The target is the helix-hairpin-helix DNA-binding motif class 1 domain-containing protein of an unclassified Zixibacteria bacterium.

Target sequence, possibly one domain of the protein: MSNSQNENRSQDPEFRTSSIHQNPRKKKIDLNSASASELQLLPQIGPALSQRIIDYRKTKGKFQKIEDLMKVSGIGPKTFEKIKDLIIVK

Starting antibody Fv, with heavy chain (HC) and light chain (LC) each numbered sequentially: VH: QVQLQQSAAELARPGASVKMSCKASGYTFTSYFMHWIKQRPGQGLEWIGYILQSIDLTEYNQKFRDKTTLTADKSSSTAYMQLSSLTSEDSAVYYCARQSLTDLGFDYWGQGTLVTVSA VL: QAVVTQESALTTSPGETVTLTCRSSTGAITDDITVNWVQEKPDHLFTGLIGGDNKRVPGVPARFSGSLIGDKAALTITGAQTEDEAIYFCALQYENDVVFGGGTKLTVL

A model of the two together, with the target as the first chain:
Amino acid sequence: MSNSQNENRSQDPEFRTSSIHQNPRKKKIDLNSASASELQLLPQIGPALSQRIIDYRKTKGKFQKIEDLMKVSGIGPKTFEKIKDLIIVK
Amino acid sequence: QVQLQQSAAELARPGASVKMSCKASGYTFTSYFMHWIKQRPGQGLEWIGYILQSIDLTEYNQKFRDKTTLTADKSSSTAYMQLSSLTSEDSAVYYCARQSLTDLGFDYWGQGTLVTVSA
Amino acid sequence: QAVVTQESALTTSPGETVTLTCRSSTGAITDDITVNWVQEKPDHLFTGLIGGDNKRVPGVPARFSGSLIGDKAALTITGAQTEDEAIYFCALQYENDVVFGGGTKLTVL
């Protein structure tokens, strides 16, 4: 039961309407389409690791979830923890 | 209430194998690392490895790669560690401990499984 | 592989501030290394105290804090209590390796 339900959307059901318009995507980098230079914007991701990420998606297939990044050689729990909020899988 | 319940103590002979379990409750099992740690009597802690079930990832301390096999069963929320080719060096208490993906804290530990290897 | 060194034993008194340290043989402990602190009480009762970025595990008393001091990681207990008598381990987590220190036995008299 990790997902707390805000029972019945309380009395402000559409309080977040302003957030459904355009969201800026400059904060999240798509692991499946990003270039090496875009990946290097991520903390602790240098030229070698960015290329390993690209090589991984070309040889092993698209990332299915962001945690799959830890299957890339040289990317472990610490690097993932630092970048997990900056990446997305589309 | 997060709990990690480990299986009962094992008594084994040299050359045998044992498989112990760590049953998790009170949280989403697949969303945390499950680590295994060895403590020999009068000695500190040695890290064995971890499993992250959501992506089928295991990592091992190289010292234990040929000694241990880490698996998990998502449906029973249970992690397993098998020790093979037992020697007296394997006599120890073995712990499971979960680690958060968010802050990497080792927050909850099992009670330990004692393995005794004797001829 | 790194060797992680802690004081073997420390003695303090109730109400005192005590600092336990954790050193890596490979050099200074920097913020690219995750530091965990865990407590062992009799019999083999392990609980986590401090996780990455020195975040206190939920439910751990505020008197426990983690920090980097010089080249070392440190666990500070501000206002030690008798129930803090225990063995304290640090764990240094590198990308694909976790190394525990030898543990510090803290006596509170």
């Amino acid at each position: 039961m990790s997902n707390s339900q805000n029972e019945n959307r309380s009395q402000d059901p559409e309080f977040r309407t302003s957030s459904i318009h355009q969201n800026p995507r400059k904060k999240k980098i798509d692991l499946n389409s990003a270039s090496a230079s875009e990946l290097q914007l991520l903390p602790q991701i240098g030229p070698a690791l960015s290329q390993r990420i690209i090589d991984y998606r070309k040889t092993k297939g698209k990332f299915q979830k962001i945690e799959d990044l830890m299957k890339v050689s040289g990317i472990g729990p610490k690097t993932f923890e630092k970048i997990k909020d900056l990446i997305i899988v589309k | 209430q997060v709990q990690l319940q480990q299986s009962a103590a094992e008594l084994a002979r040299p050359g045998a194998s044992v498989k112990m379990s760590c049953k998790a409750s009170g949280y989403t099992f697949t969303s945390y690392f499950m680590h295994w740690i060895k403590q020999r009597p009068g000695q500190g802690l040695e890290w064995i490895g971890y499993i992250l079930q959501s992506i089928d990832l295991t990592e091992y301390n190289q010292k234990f790669r040929d000694k241990t096999t880490l698996t998990a069963d998502k449906s029973s929320s249970t992690a397993y560690m098998q020790l093979s080719s037992l020697t007296s060096e394997d006599s120890a208490v073995y712990y499971c401990a979960r680690q958060s993906l968010t802050d990497l804290g080792f927050d909850y530990w099992g009670q330990g499984t004692l393995v005794t290897v004797s001829a | 592989q790194a060797v992680v060194t802690q004081e073997s034993a420390l003695t303090t008194s109730p109400g005192e501030t005590v600092t336990l340290t954790c050193r890596s043989s490979t050099g200074a402990i920097t913020d690219d290394i995750t530091v965990n602190w865990v407590q062992e009480k009799p019999d083999h009762l392990f609980t986590g105290l401090i996780g990455g970025d020195n975040k206190r595990v939920p439910g751990v008393p505020a008197r426990f804090s983690g920090s980097l001091i010089g080249d070392k990681a440190a666990l500070t207990i501000t206002g030690a209590q008798t129930e803090d008598e225990a063995i304290y381990f640090c764990a240094l987590q590198y990308e694909n390796d976790v190394v525990f220190g030898g543990g510090t036995k803290l006596t509170v008299l």

All structures and outcomes here are computed predictions, and none has been tested by experiment.

Trial 1 makes HC L52F, HC S54K and LC N96H in the starting design, the first reference. In CDR-H2, HC Leu52 only grazes the target's Met70, and HC Ser54 makes a backbone hydrogen bond to its Lys65. LC Asn96, in CDR-L3, has no lasting contact. Predicted affinity rises, and this variant becomes the reference. HC Phe52 lies against target Glu67 and Met70, while HC Lys54 keeps the hydrogen bond and adds a salt bridge to Glu67. LC His96 meets target Gly74, and HC Leu101 now reaches target Phe80. Fuller hydrophobic contact and complementary charge probably help, though the three mutations share the credit.

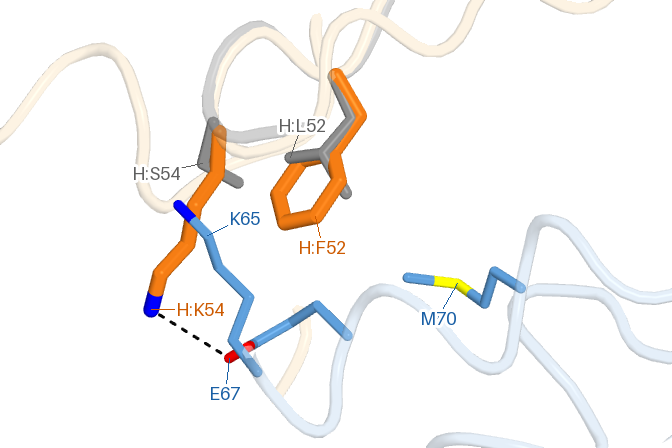
HC S54K and L52F near target Lys65, Glu67 and Met70, with the old binder laid onto the new pose, old side chains gray, new ones orange and target residues blue. Each close-up shows one of several predicted models, with close polar atoms joined by dashes; only those that persist from model to model count as bonds in the text.

Trial 2 changes two CDR-H3 leucines with HC L101F and L104I. The first rests against the target's Phe80, the second against its Pro77 and Glu81. The result is a fall in predicted affinity. HC Phe101 touches both Met70 and Phe80 of the target, but HC Ile104 loses its hold, and LC Asp53 loses a salt bridge to target Lys82. Isoleucine branches nearer the backbone than leucine and may fit this spot less well.

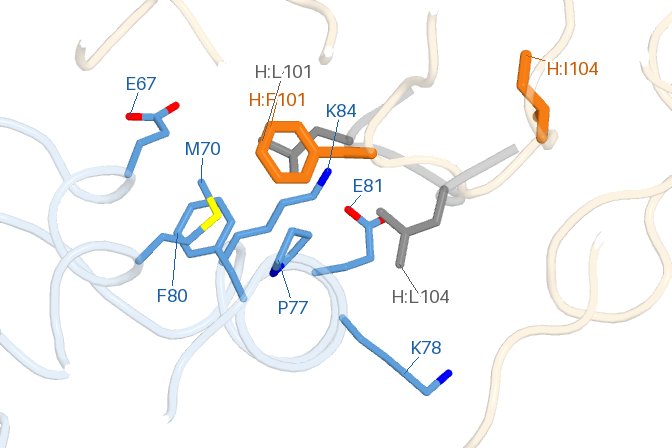
HC L101F and L104I among target Glu67, Met70, Pro77, Lys78, Phe80, Glu81 and Lys84.

Trial 3 pairs HC L101E, at the Phe80 contact, with LC D32P in CDR-L1, where the aspartate has a backbone hydrogen bond to target Lys78. Predicted affinity falls steeply. The antibody adopts a different pose, with HC Glu101 forming a salt bridge to Lys78 and LC Pro32 meeting target Arg52. A charge beside Phe80 and a proline constraining the loop could each unsettle the original arrangement.

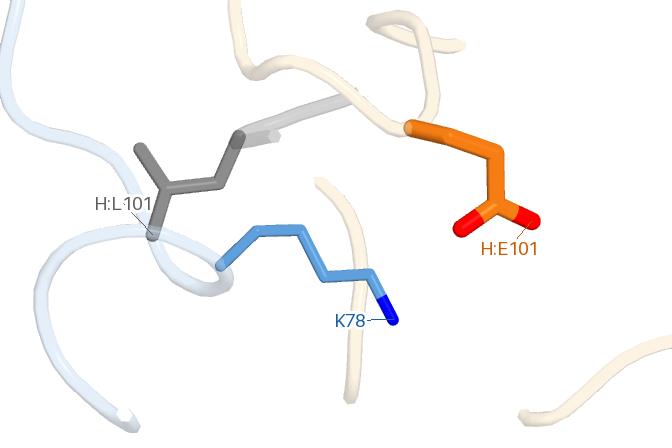
HC L101E with target Lys78, the old binder laid onto the new pose.

Trial 4 combines HC K54S and LC H96D, replacing the lysine paired with target Glu67 and the histidine touching target Gly74. Down goes the predicted affinity. HC Ser54 retains only the backbone bond to target Lys65, and LC Asp96 finds no regular partner. Two contacts gained in trial 1 are gone, which suggests that at least one of them matters.

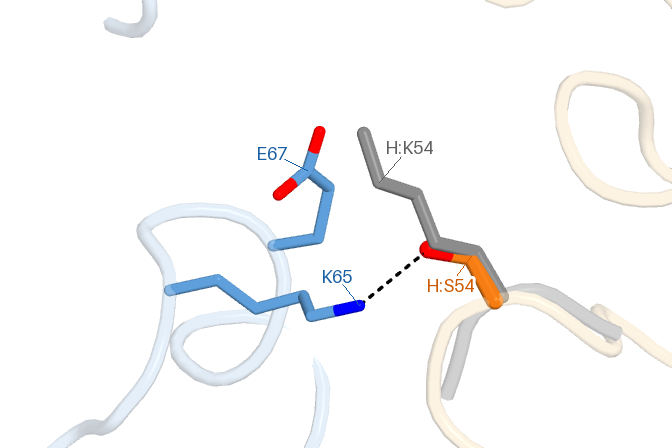
HC K54S beside target Lys65 and Glu67.

Trial 5 introduces HC Y50L, I55L and L101Y. HC Tyr50 sits against the target's Pro77, HC Ile55 against its Glu67, Asp68 and Lys71, and HC Leu101 against its Phe80. Predicted affinity falls a long way. The model cannot place the antibody reliably, so there are no new contacts to interpret. Reshaping three contact residues at once may be more than the interface can absorb.

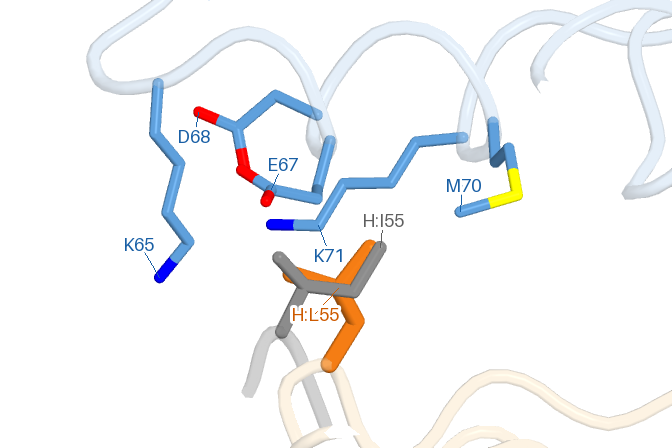
HC I55L with target Lys65, Glu67, Asp68, Met70 and Lys71.

Trial 6 takes HC I55L, on the target's Glu67, Asp68 and Lys71, together with LC D31S, whose aspartate just brushes target Lys82. The variant has lower predicted affinity. HC Leu55 keeps those neighbors and adds target Met70, LC Ser31 remains marginal, and HC Thr102 picks up target Lys84. However, HC Lys54 loses its backbone bond to target Lys65. The new shape may shift CDR-H2, or removing a negative charge near a lysine may be the cost.

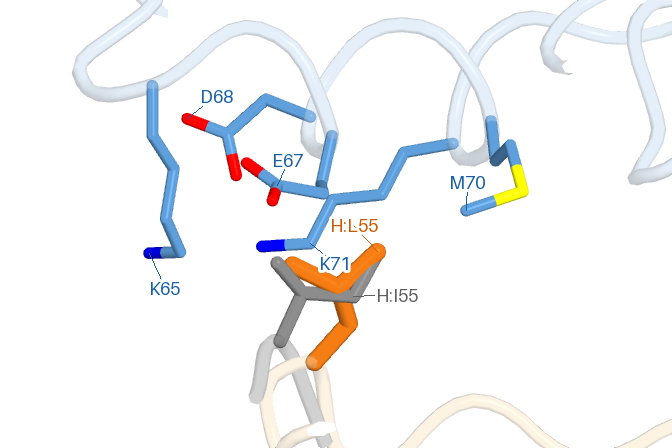
HC I55L amid target Lys65, Glu67, Asp68, Met70 and Lys71.

Trial 7 enlarges two side chains through HC F33W and L104F. HC Phe33, in CDR-H1, covers target Met70 and Pro77, and HC Leu104 touches target Pro77 and Glu81. A large fall in predicted affinity follows. Both new rings keep these partners, but HC Leu101 leaves target Phe80 and the salt bridge between LC Asp53 and target Lys82 disappears. The extra bulk may prop the two surfaces apart.

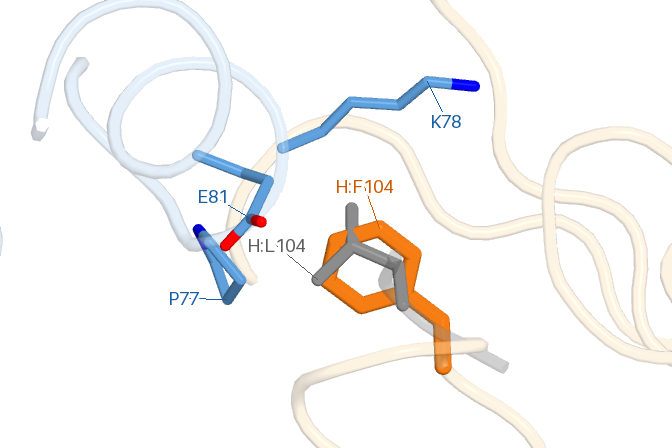
HC L104F next to target Pro77, Lys78 and Glu81.

Trial 8 tests HC Q53A in CDR-H2 and LC Y94H in CDR-L3, where neither original residue consistently touches the target. Predicted affinity rises, and both mutations enter the reference. The replacements also stay clear of the target, so direct contacts do not explain the gain. An effect on the shape of the loops is possible.

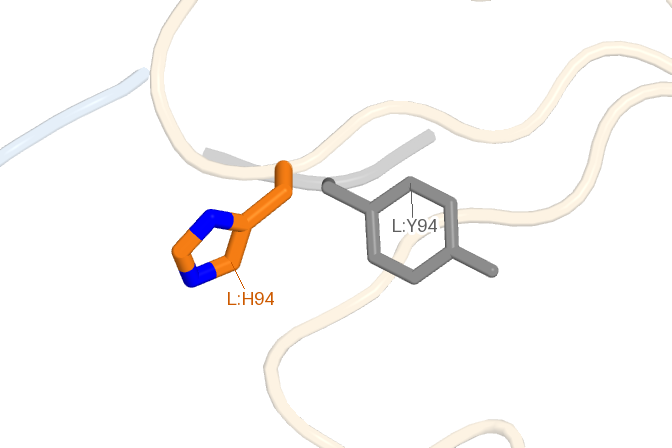
LC Y94H, with no target residue close enough to be drawn.

Trial 9 turns to CDR-L2 with LC D53Q and K55R. LC Asp53 forms salt bridges with the target's Lys78 and Lys82 but lies near the like-charged Glu81, which LC Lys55 scarcely reaches. Predicted affinity is essentially unchanged, and the reference stays. LC Gln53 gives up the bridges along with the repulsion, while LC Arg55 pairs with Glu81. Backbone hydrogen bonds to target Lys78 and Lys84 appear elsewhere. Gains and losses seem to cancel on this surface of mixed charge.

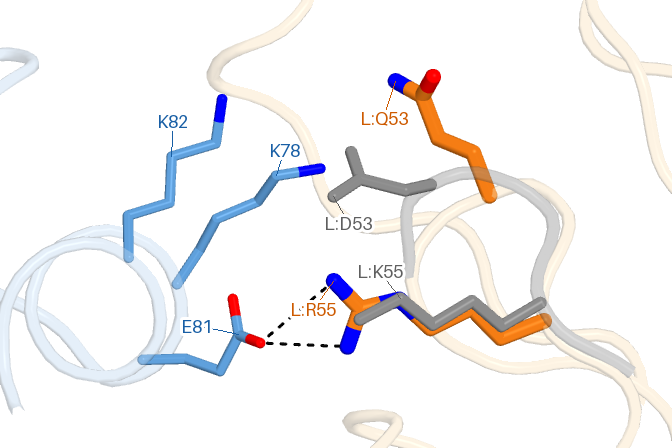
LC D53Q and K55R facing target Lys78, Glu81 and Lys82.

Trial 10 brings together HC K54H, HC L104W and LC I33Q. In the reference, HC Lys54 pairs with target Glu67, HC Leu104 lies along target Pro77 and Lys78, and LC Ile33 has a backbone hydrogen bond to Lys78. Predicted affinity falls sharply. HC His54 touches Glu67 without a salt bridge, and LC Gln33 loses the hydrogen bond. HC Trp104 extends to target Glu81, but light-chain bonds to target Lys82 and Gly74 vanish. The larger ring apparently cannot repay these polar losses, and may cause some of them.

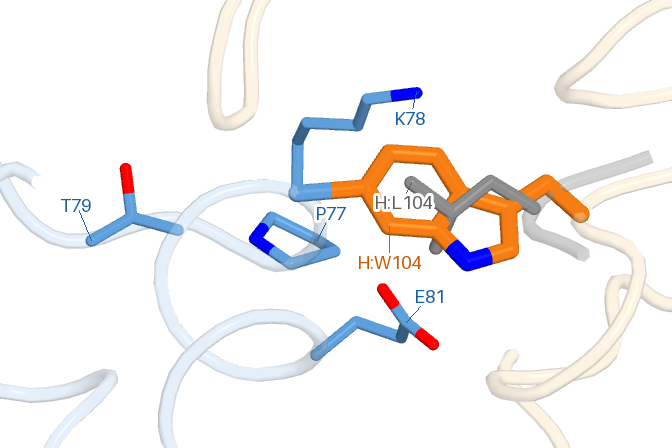
HC L104W with target Pro77, Lys78, Thr79 and Glu81.

Trial 11 applies HC F52H and L101N. The phenylalanine contacts the target's Glu67 and Met70, and the leucine now contacts its Phe80 and Lys84. The model predicts a steep fall in affinity. HC His52 only skims Met70, and HC Asn101 makes a backbone hydrogen bond to Lys84 but abandons Phe80. Hydrogen bonds to target Lys65 and Gly74 are also lost. Polar side chains are probably poor partners for this exposed methionine and phenylalanine.

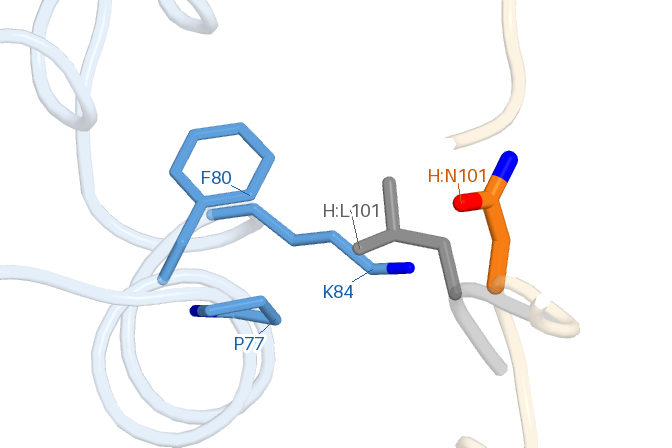
HC L101N near target Pro77, Phe80 and Lys84.

Trial 12 joins HC L101D, beside target Phe80 and Lys84, with LC E95N. LC Glu95 rests on the target's loop at Gly74 and hydrogen-bonds to that residue's backbone. Predicted affinity falls far below that of the reference, and no dependable pose emerges. Plausibly, aspartate suits the aromatic surface poorly and asparagine is too short to reach the loop.

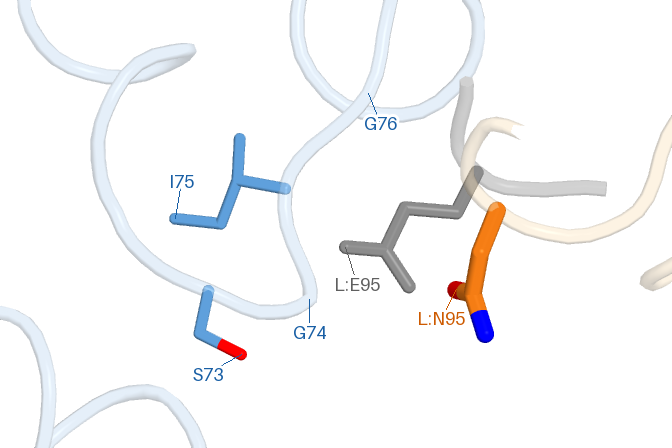
LC E95N by target Ser73, Gly74, Ile75 and Gly76, the variant laid onto the earlier design's pose.

Trial 13 comprises HC L101H, LC D53Y and LC E95S. The original residues engage, respectively, the target's Phe80 and Lys84, its Lys78 and Lys82, and its Gly74. There is a heavy fall in predicted affinity, with the antibody's position left uncertain. Giving up a hydrophobic contact and both acidic side chains probably removes too many anchors, but their separate costs are unknown.

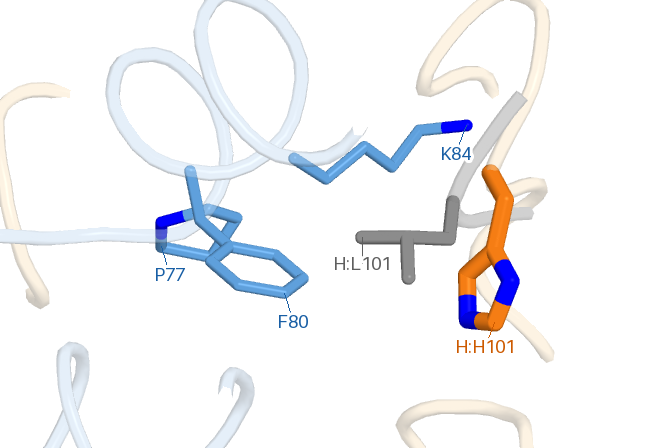
HC L101H near target Pro77, Phe80 and Lys84, the variant laid onto the earlier design's pose.

Trial 14 makes LC I33E and H96F. LC Ile33 has its backbone bond to target Lys78, while LC His96 at this stage touches target Met70 and hydrogen-bonds to the backbone of Met70 and Ile75. Predicted affinity falls. LC Glu33 preserves its bond, but LC Phe96 merely brushes target Pro77, and the LC Asp53 salt bridge to Lys78 and LC Glu95 bond to target Gly74 are lost. Phenylalanine lacks histidine's hydrogen-bonding nitrogens, which may account for part of the decline.

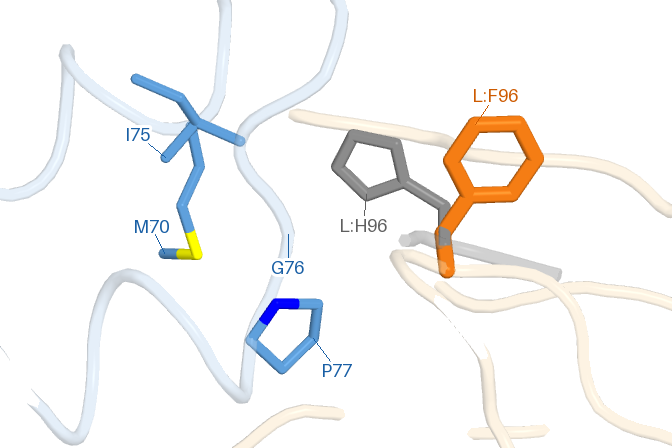
LC H96F with target Met70, Ile75, Gly76 and Pro77.

Trial 15 consists of HC F52M, HC L57I and LC Q93N. HC Phe52 and Leu57 both press against target Met70, the former also against Glu67, and LC Gln93 lightly touches target Pro77. Predicted affinity falls markedly, and the model settles on no trustworthy complex. Both heavy-chain replacements are hydrophobic, so the fit around Met70 may depend on shape as well, although the light-chain mutation could contribute.

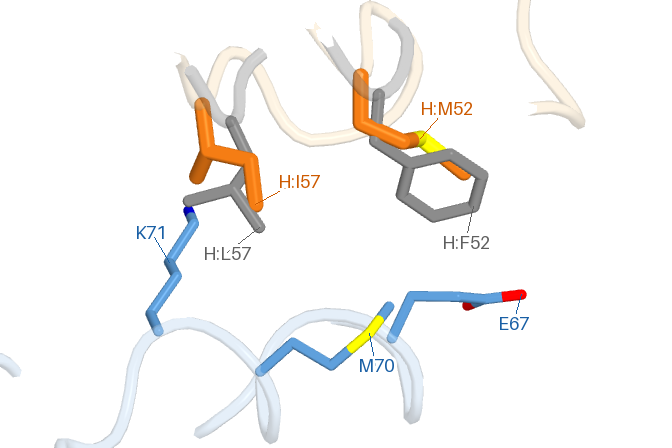
HC L57I and F52M around target Glu67, Met70 and Lys71.

Trial 16 places two serines in CDR-H3 with HC T102S and D103S. HC Thr102 has only a glancing contact with target Glu81, and HC Asp103 has no persistent one. Predicted affinity goes up, making this the reference. HC Ser102 remains at the fringe of target Glu81 and Lys84, HC Ser103 stays off the target, and HC Lys54 trades its hydrogen bond to target Lys65 for a packing contact. These contacts offer little explanation. Removing a negative charge from a loop near Glu81 might help.

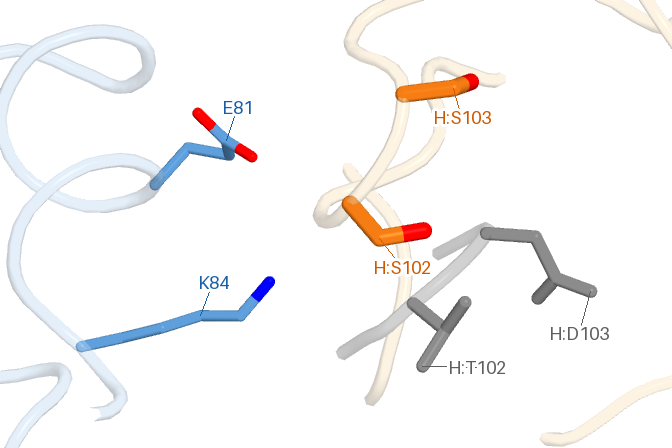
HC T102S and D103S near target Glu81 and Lys84.

Trial 17 couples HC L57E with LC D31Q. HC Leu57 lies against the target's Met70, and LC Asp31 now makes a backbone hydrogen bond to its Lys78. The fall in predicted affinity is large, and the pose is too uncertain to read. Glutamate would put a charge against methionine and near the target's acidic Glu67, while glutamine removes one near Lys78. Either could be unfavorable.

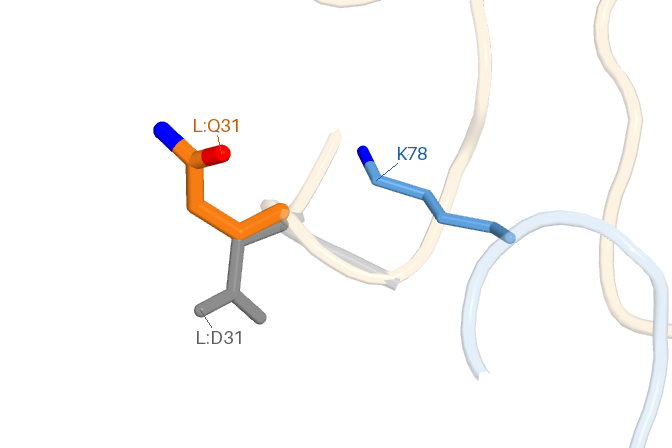
LC D31Q with target Lys78, the variant laid onto the earlier design's pose.

Trial 18 restores three starting residues through HC F52L, K54S and S102T. HC Phe52 contacts target Glu67 and Met70, HC Lys54 touches target Lys65 and pairs with Glu67, and HC Ser102 is peripheral. Predicted affinity falls, so the reference stands. HC Leu52 hardly reaches Met70, HC Ser54 offers just the backbone bond to Lys65, and HC Thr102 stays peripheral. HC Leu101 also loses target Phe80, reversing a gain from trial 1 and suggesting that the CDR-H2 pair helps seat CDR-H3.

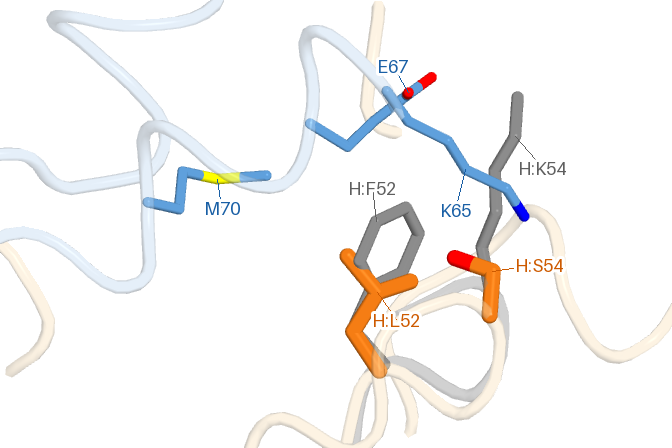
HC K54S and F52L with target Lys65, Glu67 and Met70.

The best design is the reference from trial 16, which carries HC L52F, Q53A, S54K, T102S and D103S with LC Y94H and N96H. Its interface is modelled with confidence, and its predicted affinity is far above that of the start.

Final sequence: VH: QVQLQQSAAELARPGASVKMSCKASGYTFTSYFMHWIKQRPGQGLEWIGYIFAKIDLTEYNQKFRDKTTLTADKSSSTAYMQLSSLTSEDSAVYYCARQSLSSLGFDYWGQGTLVTVSA VL: QAVVTQESALTTSPGETVTLTCRSSTGAITDDITVNWVQEKPDHLFTGLIGGDNKRVPGVPARFSGSLIGDKAALTITGAQTEDEAIYFCALQHEHDVVFGGGTKLTVL

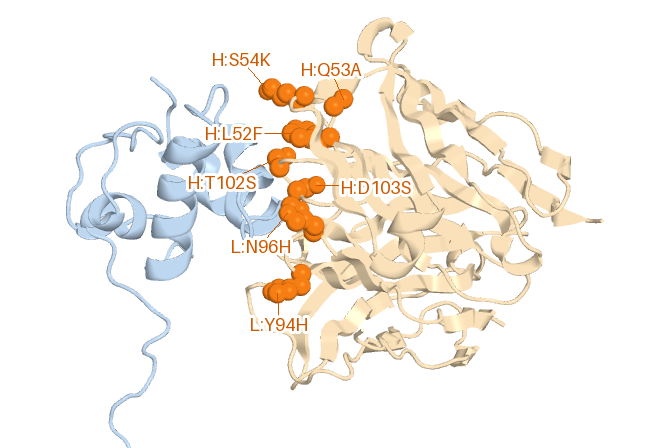
The whole final complex, with the target pale blue, the binder pale orange and side chains that differ from the start as orange spheres.

The predictions favor a closely fitted hydrophobic cover over the target's Met70, Pro77 and Phe80. HC Phe33, Phe52 and Leu57 surround Met70, HC Leu101 meets Phe80, and HC Leu104 lies along Pro77, Lys78 and Glu81. HC Ile55 extends the contact across target Glu67, Asp68 and Lys71.

Around this core, the predictions favor matched polar partners: lysine at HC 54 for target Glu67, an acid at LC 53 for Lys82, a base at LC 55 for Glu81, and glutamate at LC 95 for the Gly74 backbone. LC 31 and 33 make backbone hydrogen bonds with target Lys78. Histidine at LC 96 is favored too, although its contacts vary and are not prominent in the final model. Small residues at HC 53, 102 and 103 and histidine at LC 94 accompany predicted gains with little direct contact.

The predictions argue against polar or charged side chains at HC 52, 57 and 101, larger rings at HC 33, 101 and 104, and shorter side chains at LC 95. Even swaps between leucine and isoleucine at HC 55, 57 and 104 appear only in variants with lower predicted affinity. Every trial combines mutations, so these preferences are inferred from patterns and none is established for a single position.